# Side chains at a minibinder's interface with a Hint domain protein

The target is a Hedgehog/Intein (Hint) domain-containing protein from Rhodovulum.

Target sequence: MTDPSSIRGFRDCATPPGGSRGWALPGFGPMTRITTDFGDFPAQTLRVGDRVRTRRGPFKRIAWLDRVLLDEGFLALHPEALPVLIRPSAFGAGLPARDVVVSPGQRIHGPRMQPGARPQAAGQLTSGPRIMRKPELVFTYTLFHCDELVDIHVEGLWMPIPPRAPLPSAED

Starting binder sequence: MSYFFDPNAFPSSFLTPAEIEGLKRRQREDNADEPDPDAYVESLFDQFARGEIKFDALYRRRARR

A model of the two together, with the target as the first chain:
Amino acid sequence: MTDPSSIRGFRDCATPPGGSRGWALPGFGPMTRITTDFGDFPAQTLRVGDRVRTRRGPFKRIAWLDRVLLDEGFLALHPEALPVLIRPSAFGAGLPARDVVVSPGQRIHGPRMQPGARPQAAGQLTSGPRIMRKPELVFTYTLFHCDELVDIHVEGLWMPIPPRAPLPSAED
Amino acid sequence: MSYFFDPNAFPSSFLTPAEIEGLKRRQREDNADEPDPDAYVESLFDQFARGEIKFDALYRRRARR
């Protein structure tokens, strides 16, 4: 069960200079497939101890995992938390092969992984024709980390996962 | 208002055959000390397909001894 207080901390954060607010938490929709040593698993089926494929080589164990339920009342007040849908071929032919649904704060490496290029938050990519905000009345994000910064494999895309779940934001 | 996450709203039809086999392999490792782990795991997934157990039972690890 998701505790409303974990979301409240996000709502209490000071707005960054410039007045813009966004959903900063990383997260995966329930049907988004993540590559493990047992094959691709929808995020809904992940648990602590599962070993996810990483870009740098070894599979890494999920050390922490939680699920955050965004109920209808919250999403009506905070549409910036709505998930981002990445349709097939959004990053080139066949990449991804299936829909990928992530939080707007989930960062994604570009397919070329060029030196100096930084991963972009999914919410920053919605200007493309195959990347859009998905309307939902209720939605669940799965969040996890592997105790270290890793790049995980999601339908052919690489996505960084920080070493700790973001805390509910409390900015000075 | 807060809603409880309901893993049983995730129907088995959303899983591909390959994903089912991966979940079975995970369950076999969890239950390797059962007298017949293959039969146990097949029975578990048959019960889920028949609606006799909920999806969250497919997360279950064997209790420690």

Every structure and binding outcome here comes from computation rather than experiment.

## The first helix and the aromatic contacts

After Leu23→Gln, the binder showed a large loss in predicted affinity relative to the starting design. Leu23, in its first helix, had rested against target Phe41 and Thr45. The variant could not be placed reliably on the target, but a polar amide was presumably a poor substitute for leucine beside an aromatic ring.

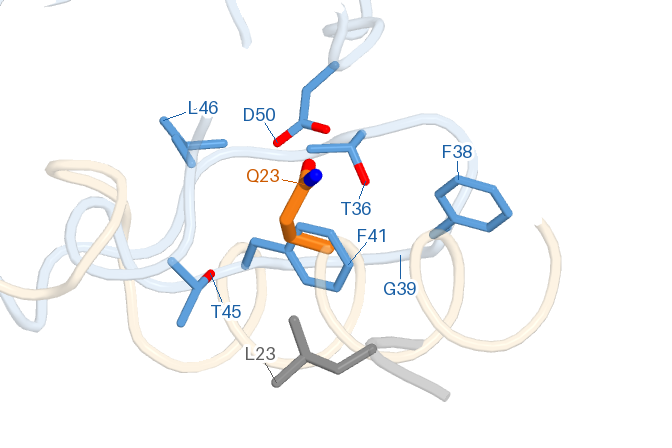
Leu23→Gln overlaid on the earlier pose near target Phe41 and Thr45, with the old side chain gray, the new one orange and target residues blue. Dashes in these pictures mark polar contacts in a single prediction; the discussion ignores those that don't recur across predictions.

Predicted binding strength for the Arg26→Tyr and Tyr59→Thr variant was far lower than for the running best. In the first helix, Arg26 had lain against target Phe38, Phe41 and Arg47, formed a salt bridge with Asp50 and hydrogen-bonded to the Thr45 backbone. Tyr59, in the third helix, had contacted target Thr45 and Arg47. No dependable pose emerged, and the effects of the two edits could not be separated.

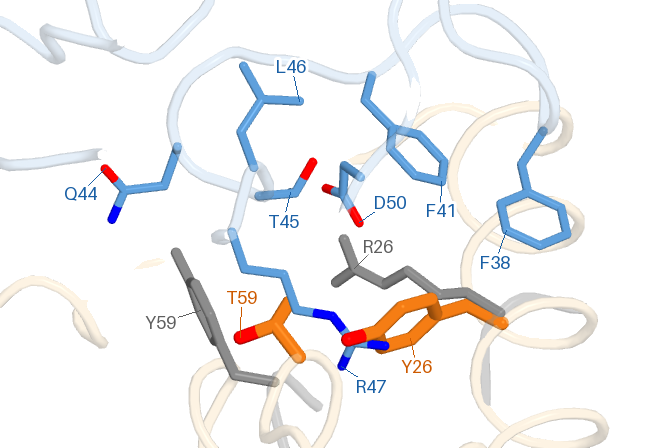
Arg26→Tyr and Tyr59→Thr overlaid on the earlier pose near target Phe38, Phe41, Thr45, Arg47 and Asp50.

The next variant, Phe10→His with Arg61→Gln, was predicted to destabilize binding. Phe10, in the binder's N-terminal loop, had nestled among target Met31, Pro42, Gln44 and Thr45, whereas the more polar histidine held no lasting contact. Near the C-terminus, Gln61 still touched target Arg47. Lost aromatic packing was a plausible cause, apparently not offset by new contacts from binder Tyr3 to target Asp99 and Val101.

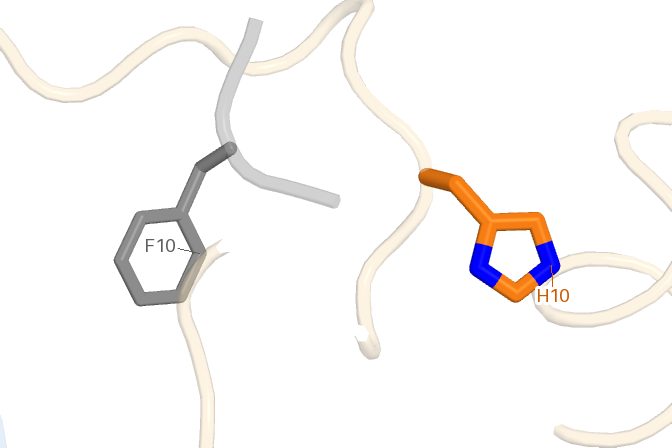
Phe10→His, with the old binder overlaid on the new pose and no target residue close enough to draw.

## The N-terminal loop and the third helix

Carrying Phe4→Tyr and Phe5→Gln, the binder formed a stronger modelled interaction than the running best. Phe4 had made no stable contact, but Tyr4 lay against target Pro30 and Met31. Phe5 had leaned on target Gln44, Arg67 and Thr140; Gln5 instead touched Phe139 and made hydrogen bonds through its backbone to Gln44 and Thr140, and through its side chain to Thr140. Either the packing or the polar bonds may have helped anchor the loop. Both edits were carried forward.

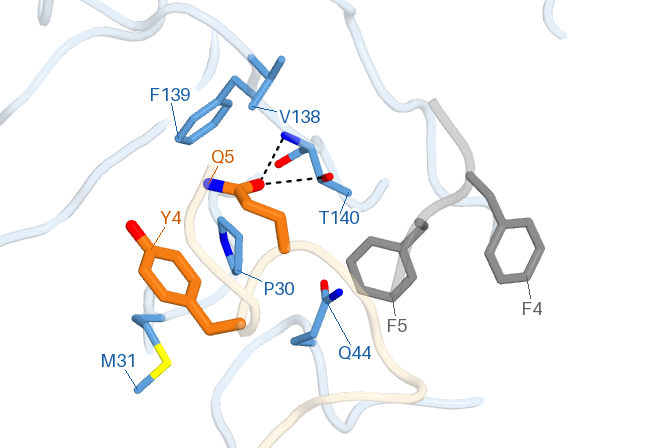
Phe4→Tyr and Phe5→Gln near target Pro30, Met31, Gln44 and Thr140, with the old binder overlaid on the new pose.

Put simply, Pro7→His and Phe55→Gln were predicted to make the binder stick less tightly. Loop residue Pro7 had only grazed target Gln44, and His7 reached Val138. In the third helix, Gln55 lost the contact that phenylalanine had made with target Thr45. Binder Phe10 also left that threonine, although Tyr59 gained it, so disturbed packing around Thr45 may have contributed.

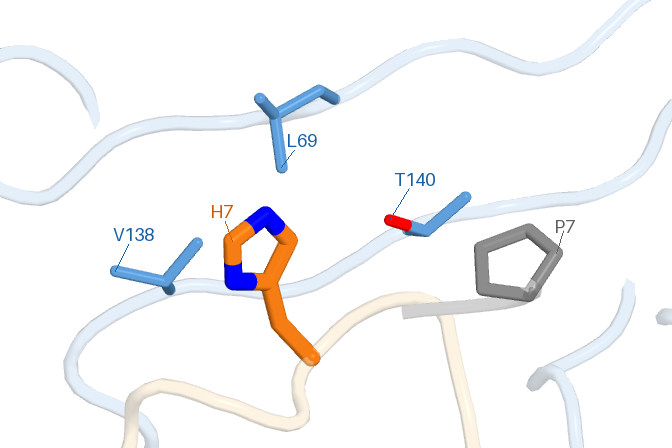
Pro7→His near target Leu69, Val138 and Thr140, with the old binder overlaid on the new pose.

The binder next received Tyr59→His and Arg61→Gln, and the computed outcome for binding was essentially no change. Tyr59 had hydrogen-bonded to target Leu46, Arg47 and Arg67, whereas His59 merely brushed Thr45 and Arg47. Gln61 gave up contact with target Arg47 but also removed a positive charge beside it. Relief of that repulsion might have balanced the losses. Neither edit was kept.

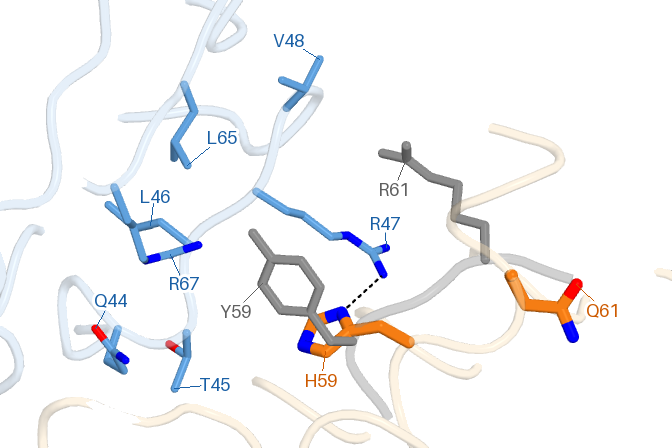
Tyr59→His and Arg61→Gln near target Thr45, Leu46, Arg47 and Arg67.

## The charged face of the first helix

After Arg26→Lys and Asp30→Glu, the binder showed a loss in predicted affinity relative to the running best. Lys26 retained target Phe38 and the Asp50 salt bridge, but not Phe41 or the bond to the Thr45 backbone. Glu30 lost aspartate's salt bridge to target Arg47, and the pose shifted. Both edits preserved charge, suggesting that side-chain shape and reach also mattered.

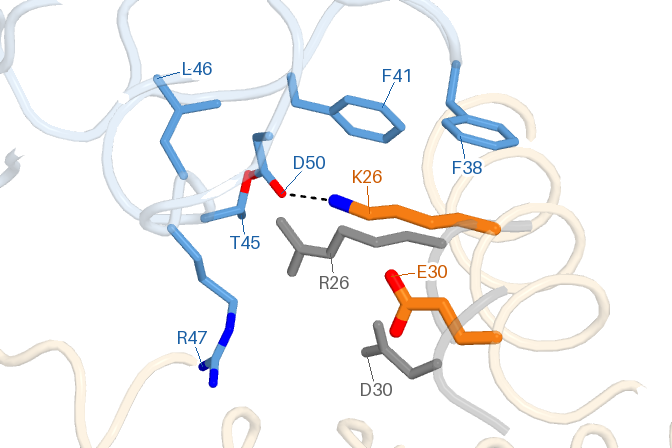
Arg26→Lys and Asp30→Glu near target Phe38, Phe41, Thr45, Arg47 and Asp50.

Modelled binding strength for the Gln5→Asn and Asp30→Phe variant was far lower than for the running best. The shorter Asn5 touched target Leu69 in place of the hydrogen bonds to Gln44 and Thr140. Uncharged Phe30 could form no salt bridge with target Arg47 and scarcely reached it. Binder Tyr59 also lost its hydrogen bonds, so the damage may have been spread across several sites.

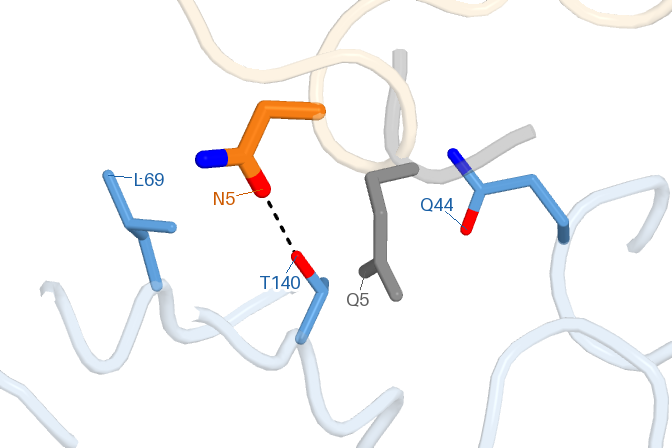
Gln5→Asn near target Gln44, Leu69 and Thr140, with the old binder overlaid on the new pose.

For Arg25→Tyr, the computed verdict was strongly destabilizing for binding. Both side chains lay against target Phe38, but only arginine hydrogen-bonded to its backbone. The salt bridge from binder Glu29 to target Arg51 also disappeared. Aromatic packing apparently could not replace these polar links along the helix.

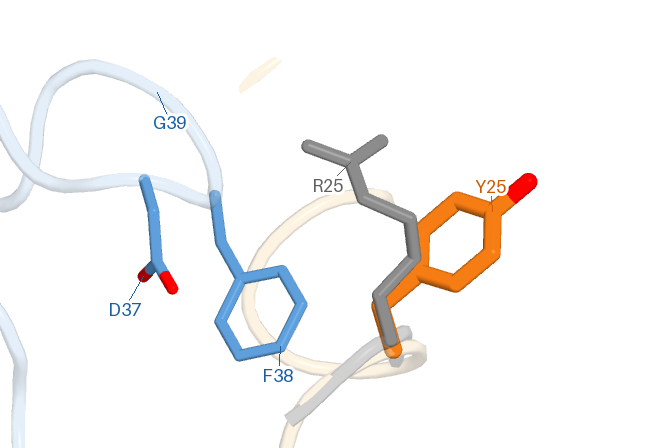
Arg25→Tyr near target Asp37, Phe38 and Gly39.

## The target's Met31 and Arg33 patch and the periphery

Carrying Pro7→Ile and Phe14→Leu, the binder formed a stronger predicted interaction than the running best. Ile7 settled against target Gln44, which proline had hardly reached. Further along the loop, Leu14 preserved phenylalanine's contact with target Met31 and its backbone hydrogen bond to Arg33. Closer packing or a less constrained backbone might have helped, though this variant alone could not apportion credit. Both edits were carried forward.

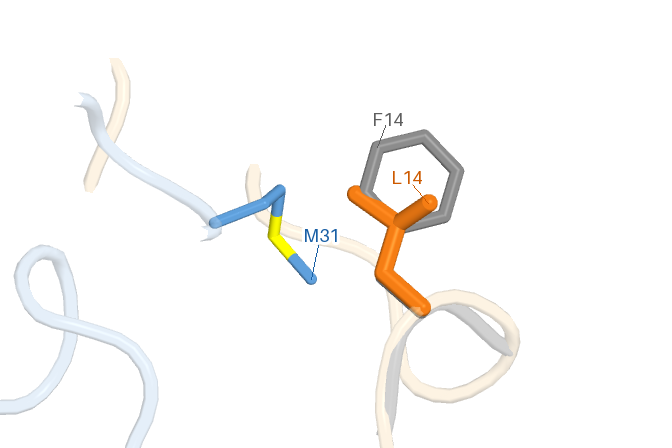
Phe14→Leu beside target Met31.

In short, Glu19→Gln and Arg61→Glu were expected to loosen the binder's hold. Glu19, in the first helix, had formed salt bridges with target Arg33 and Arg98. Neutral Gln19 lost both, while keeping target Pro42 and bonding to the Asp40 backbone. Arg61 had touched target Arg47 and bonded to the Val48 backbone, but Glu61 found no steady partner, despite a charge complementary to Arg47. Either loss could have explained the decline.

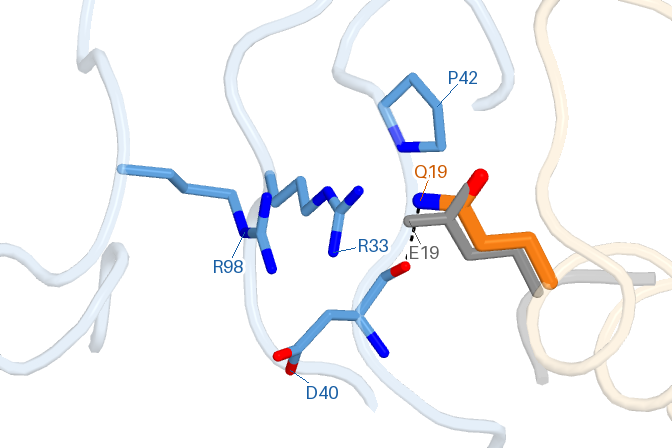
Glu19→Gln near target Arg33, Asp40, Pro42 and Arg98.

The edit Ala49→Ile was made in the binder's second helix, and predicted binding stayed about the same. Neither residue held any consistent contact with the target, so the extra hydrophobic bulk probably had nothing there to grip. The edit was not kept.

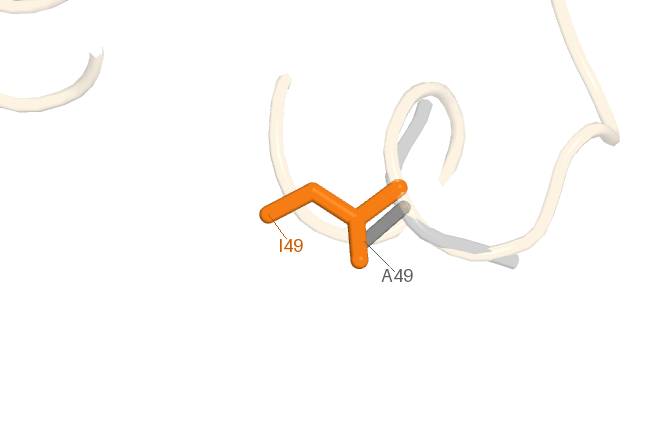
Ala49→Ile, with no target residue close enough to draw.

After Leu14→Phe, the binder showed approximate parity in predicted affinity with the running best. The restored phenylalanine made the same contacts with target Met31 and Arg33. Because this reversal left binder Ile7 in place, it pointed to Pro7→Ile as the likely source of the earlier gain. The running best retained Leu14.

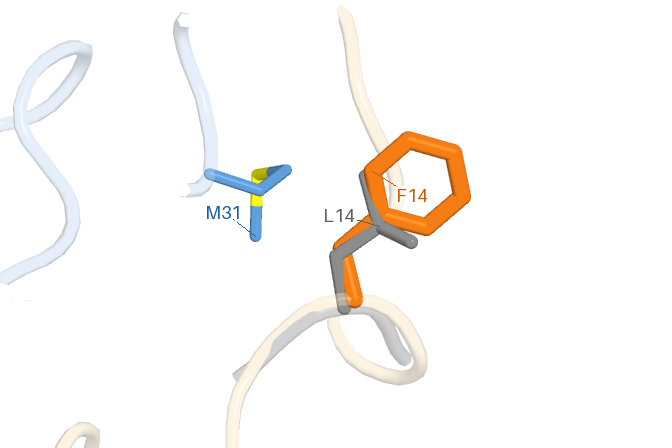
Leu14→Phe beside target Met31.

Computed binding strength for the Tyr4→Phe and Leu14→Asp variant was lower than for the running best. Tyr4 by then only skimmed target Thr140, and Phe4 met Leu69 instead. Asp14 kept the backbone bond to target Arg33 but lost Met31, plausibly because a carboxylate suits methionine poorly. Binder Phe10 lost target Met31 and Thr45 too, but that had also happened with Leu14→Phe at no evident cost.

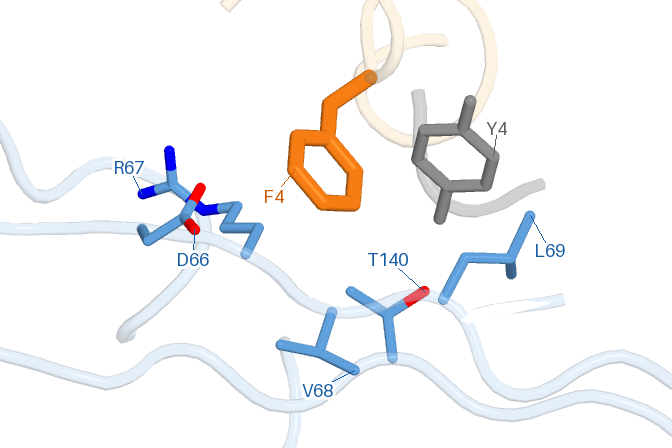
Tyr4→Phe near target Arg67, Leu69 and Thr140, with the old binder overlaid on the new pose.

## The loop backbone and the salt bridges

For Asn8→Gly, the computed verdict was stabilizing for binding. Neither loop residue made steady contact with the target, so direct contacts did not explain the result. Binder Tyr3, however, gained packing against target Pro30 and Gln44 and a backbone hydrogen bond to Gln44. Glycine permits unusual backbone angles and may have let the loop settle more favorably. The edit was carried forward.

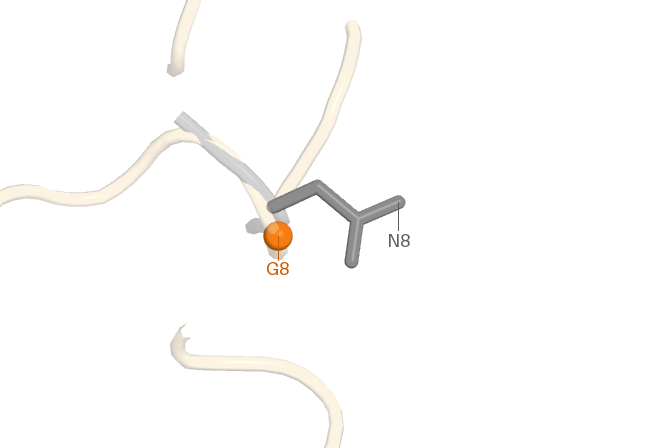
Asn8→Gly, with no target residue close enough to draw.

Carrying Arg26→Gln, the binder formed a far weaker modelled interaction than the running best. Gln26 touched target Phe38 and hydrogen-bonded to Asp50, but the salt bridge, the Phe41 and Arg47 packing and the Thr45 backbone bond were gone. The binder also adopted a different pose. This single edit suggested that arginine's long chain and flat, charged tip helped position the whole helix.

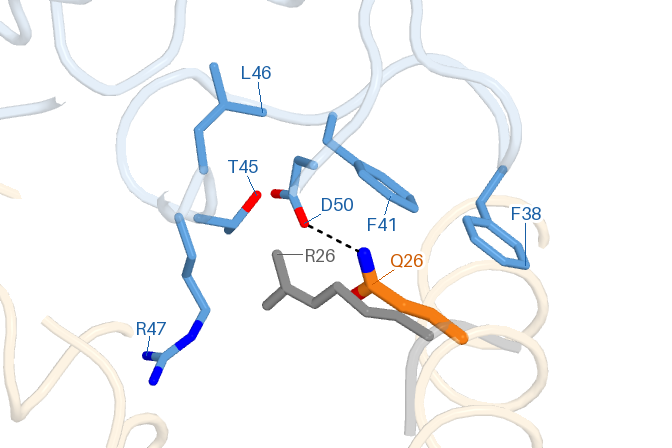
Arg26→Gln near target Phe38, Phe41, Thr45, Arg47 and Asp50.

Put simply, Glu19→Asp and Asp30→Asn were predicted to make the binder stick much less tightly. The shorter Asp19 still paired with target Arg33 but lost Arg98, and touched Phe41 in place of Pro42. Neutral Asn30 lost the bridge to target Arg47, and binder Tyr3 shed its recent contacts. The missing salt bridges probably contributed, though neither edit was tested alone.

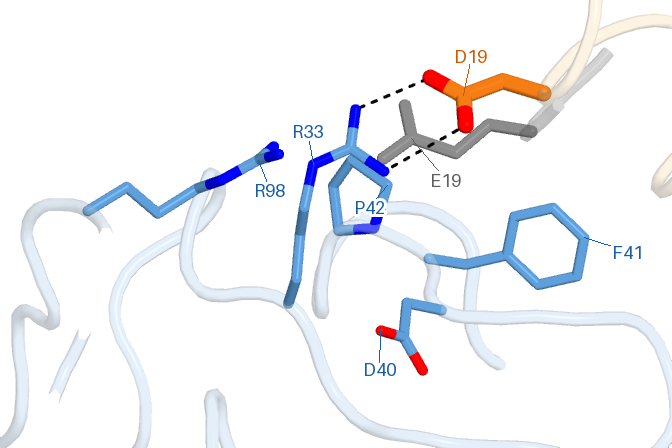
Glu19→Asp near target Arg33, Phe41, Pro42 and Arg98.

The edit Gln5→Ala was made in the binder's loop, and the predicted outcome for binding was little change. In the running best, Gln5 no longer made its earlier hydrogen bonds and simply rested on target Leu69, which alanine still grazed. The side chain apparently contributed little in this arrangement. The edit was not kept.

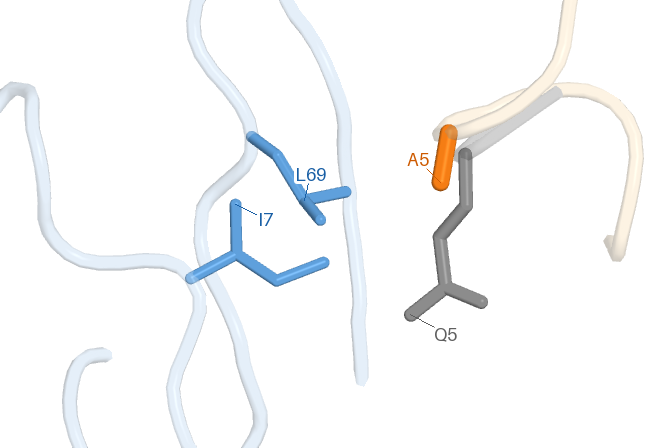
Gln5→Ala near the target's Ile7 and Leu69.

## The interface as a whole

The best design overall combined Phe4→Tyr, Phe5→Gln, Pro7→Ile, Asn8→Gly and Phe14→Leu, all in the N-terminal loop. It was predicted to bind far better than the starting design, with a confidently modelled interface.

Final binder sequence: MSYYQDIGAFPSSLLTPAEIEGLKRRQREDNADEPDPDAYVESLFDQFARGEIKFDALYRRRARR

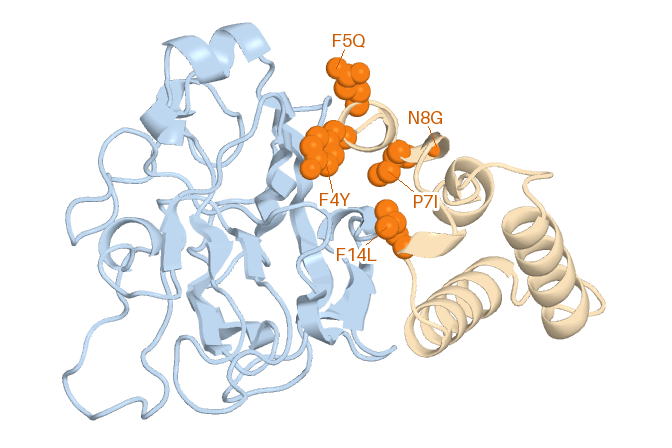
The final complex, with the target pale blue, the binder pale orange and side chains that differ from the start as orange spheres.

The predictions favor a first helix that retains Arg26 against target Phe38, Phe41 and Asp50, Arg25 at the target's Phe38 backbone, and hydrophobic Leu23 on target Phe41. A single replacement at each was very costly. Paired edits also support binder Glu19 facing target Arg33 and Arg98, Asp30 facing target Arg47, and aromatic Phe10 and Phe55 around target Thr45.

In the binder's loop, the predictions favor isoleucine at position 7 against target Gln44, glycine at 8, and leucine or phenylalanine at 14 against target Met31. Binder Tyr4 ended among target Pro30, Val138, Phe139 and Thr140, although its contribution was never isolated. Alanine at binder position 5, isoleucine at 49 and the His59 and Gln61 pair were tolerated without benefit. The predictions argue against putting polar groups at the hydrophobic contacts, neutralizing the salt bridges, or assuming that a side chain of equal charge but different shape will serve as well.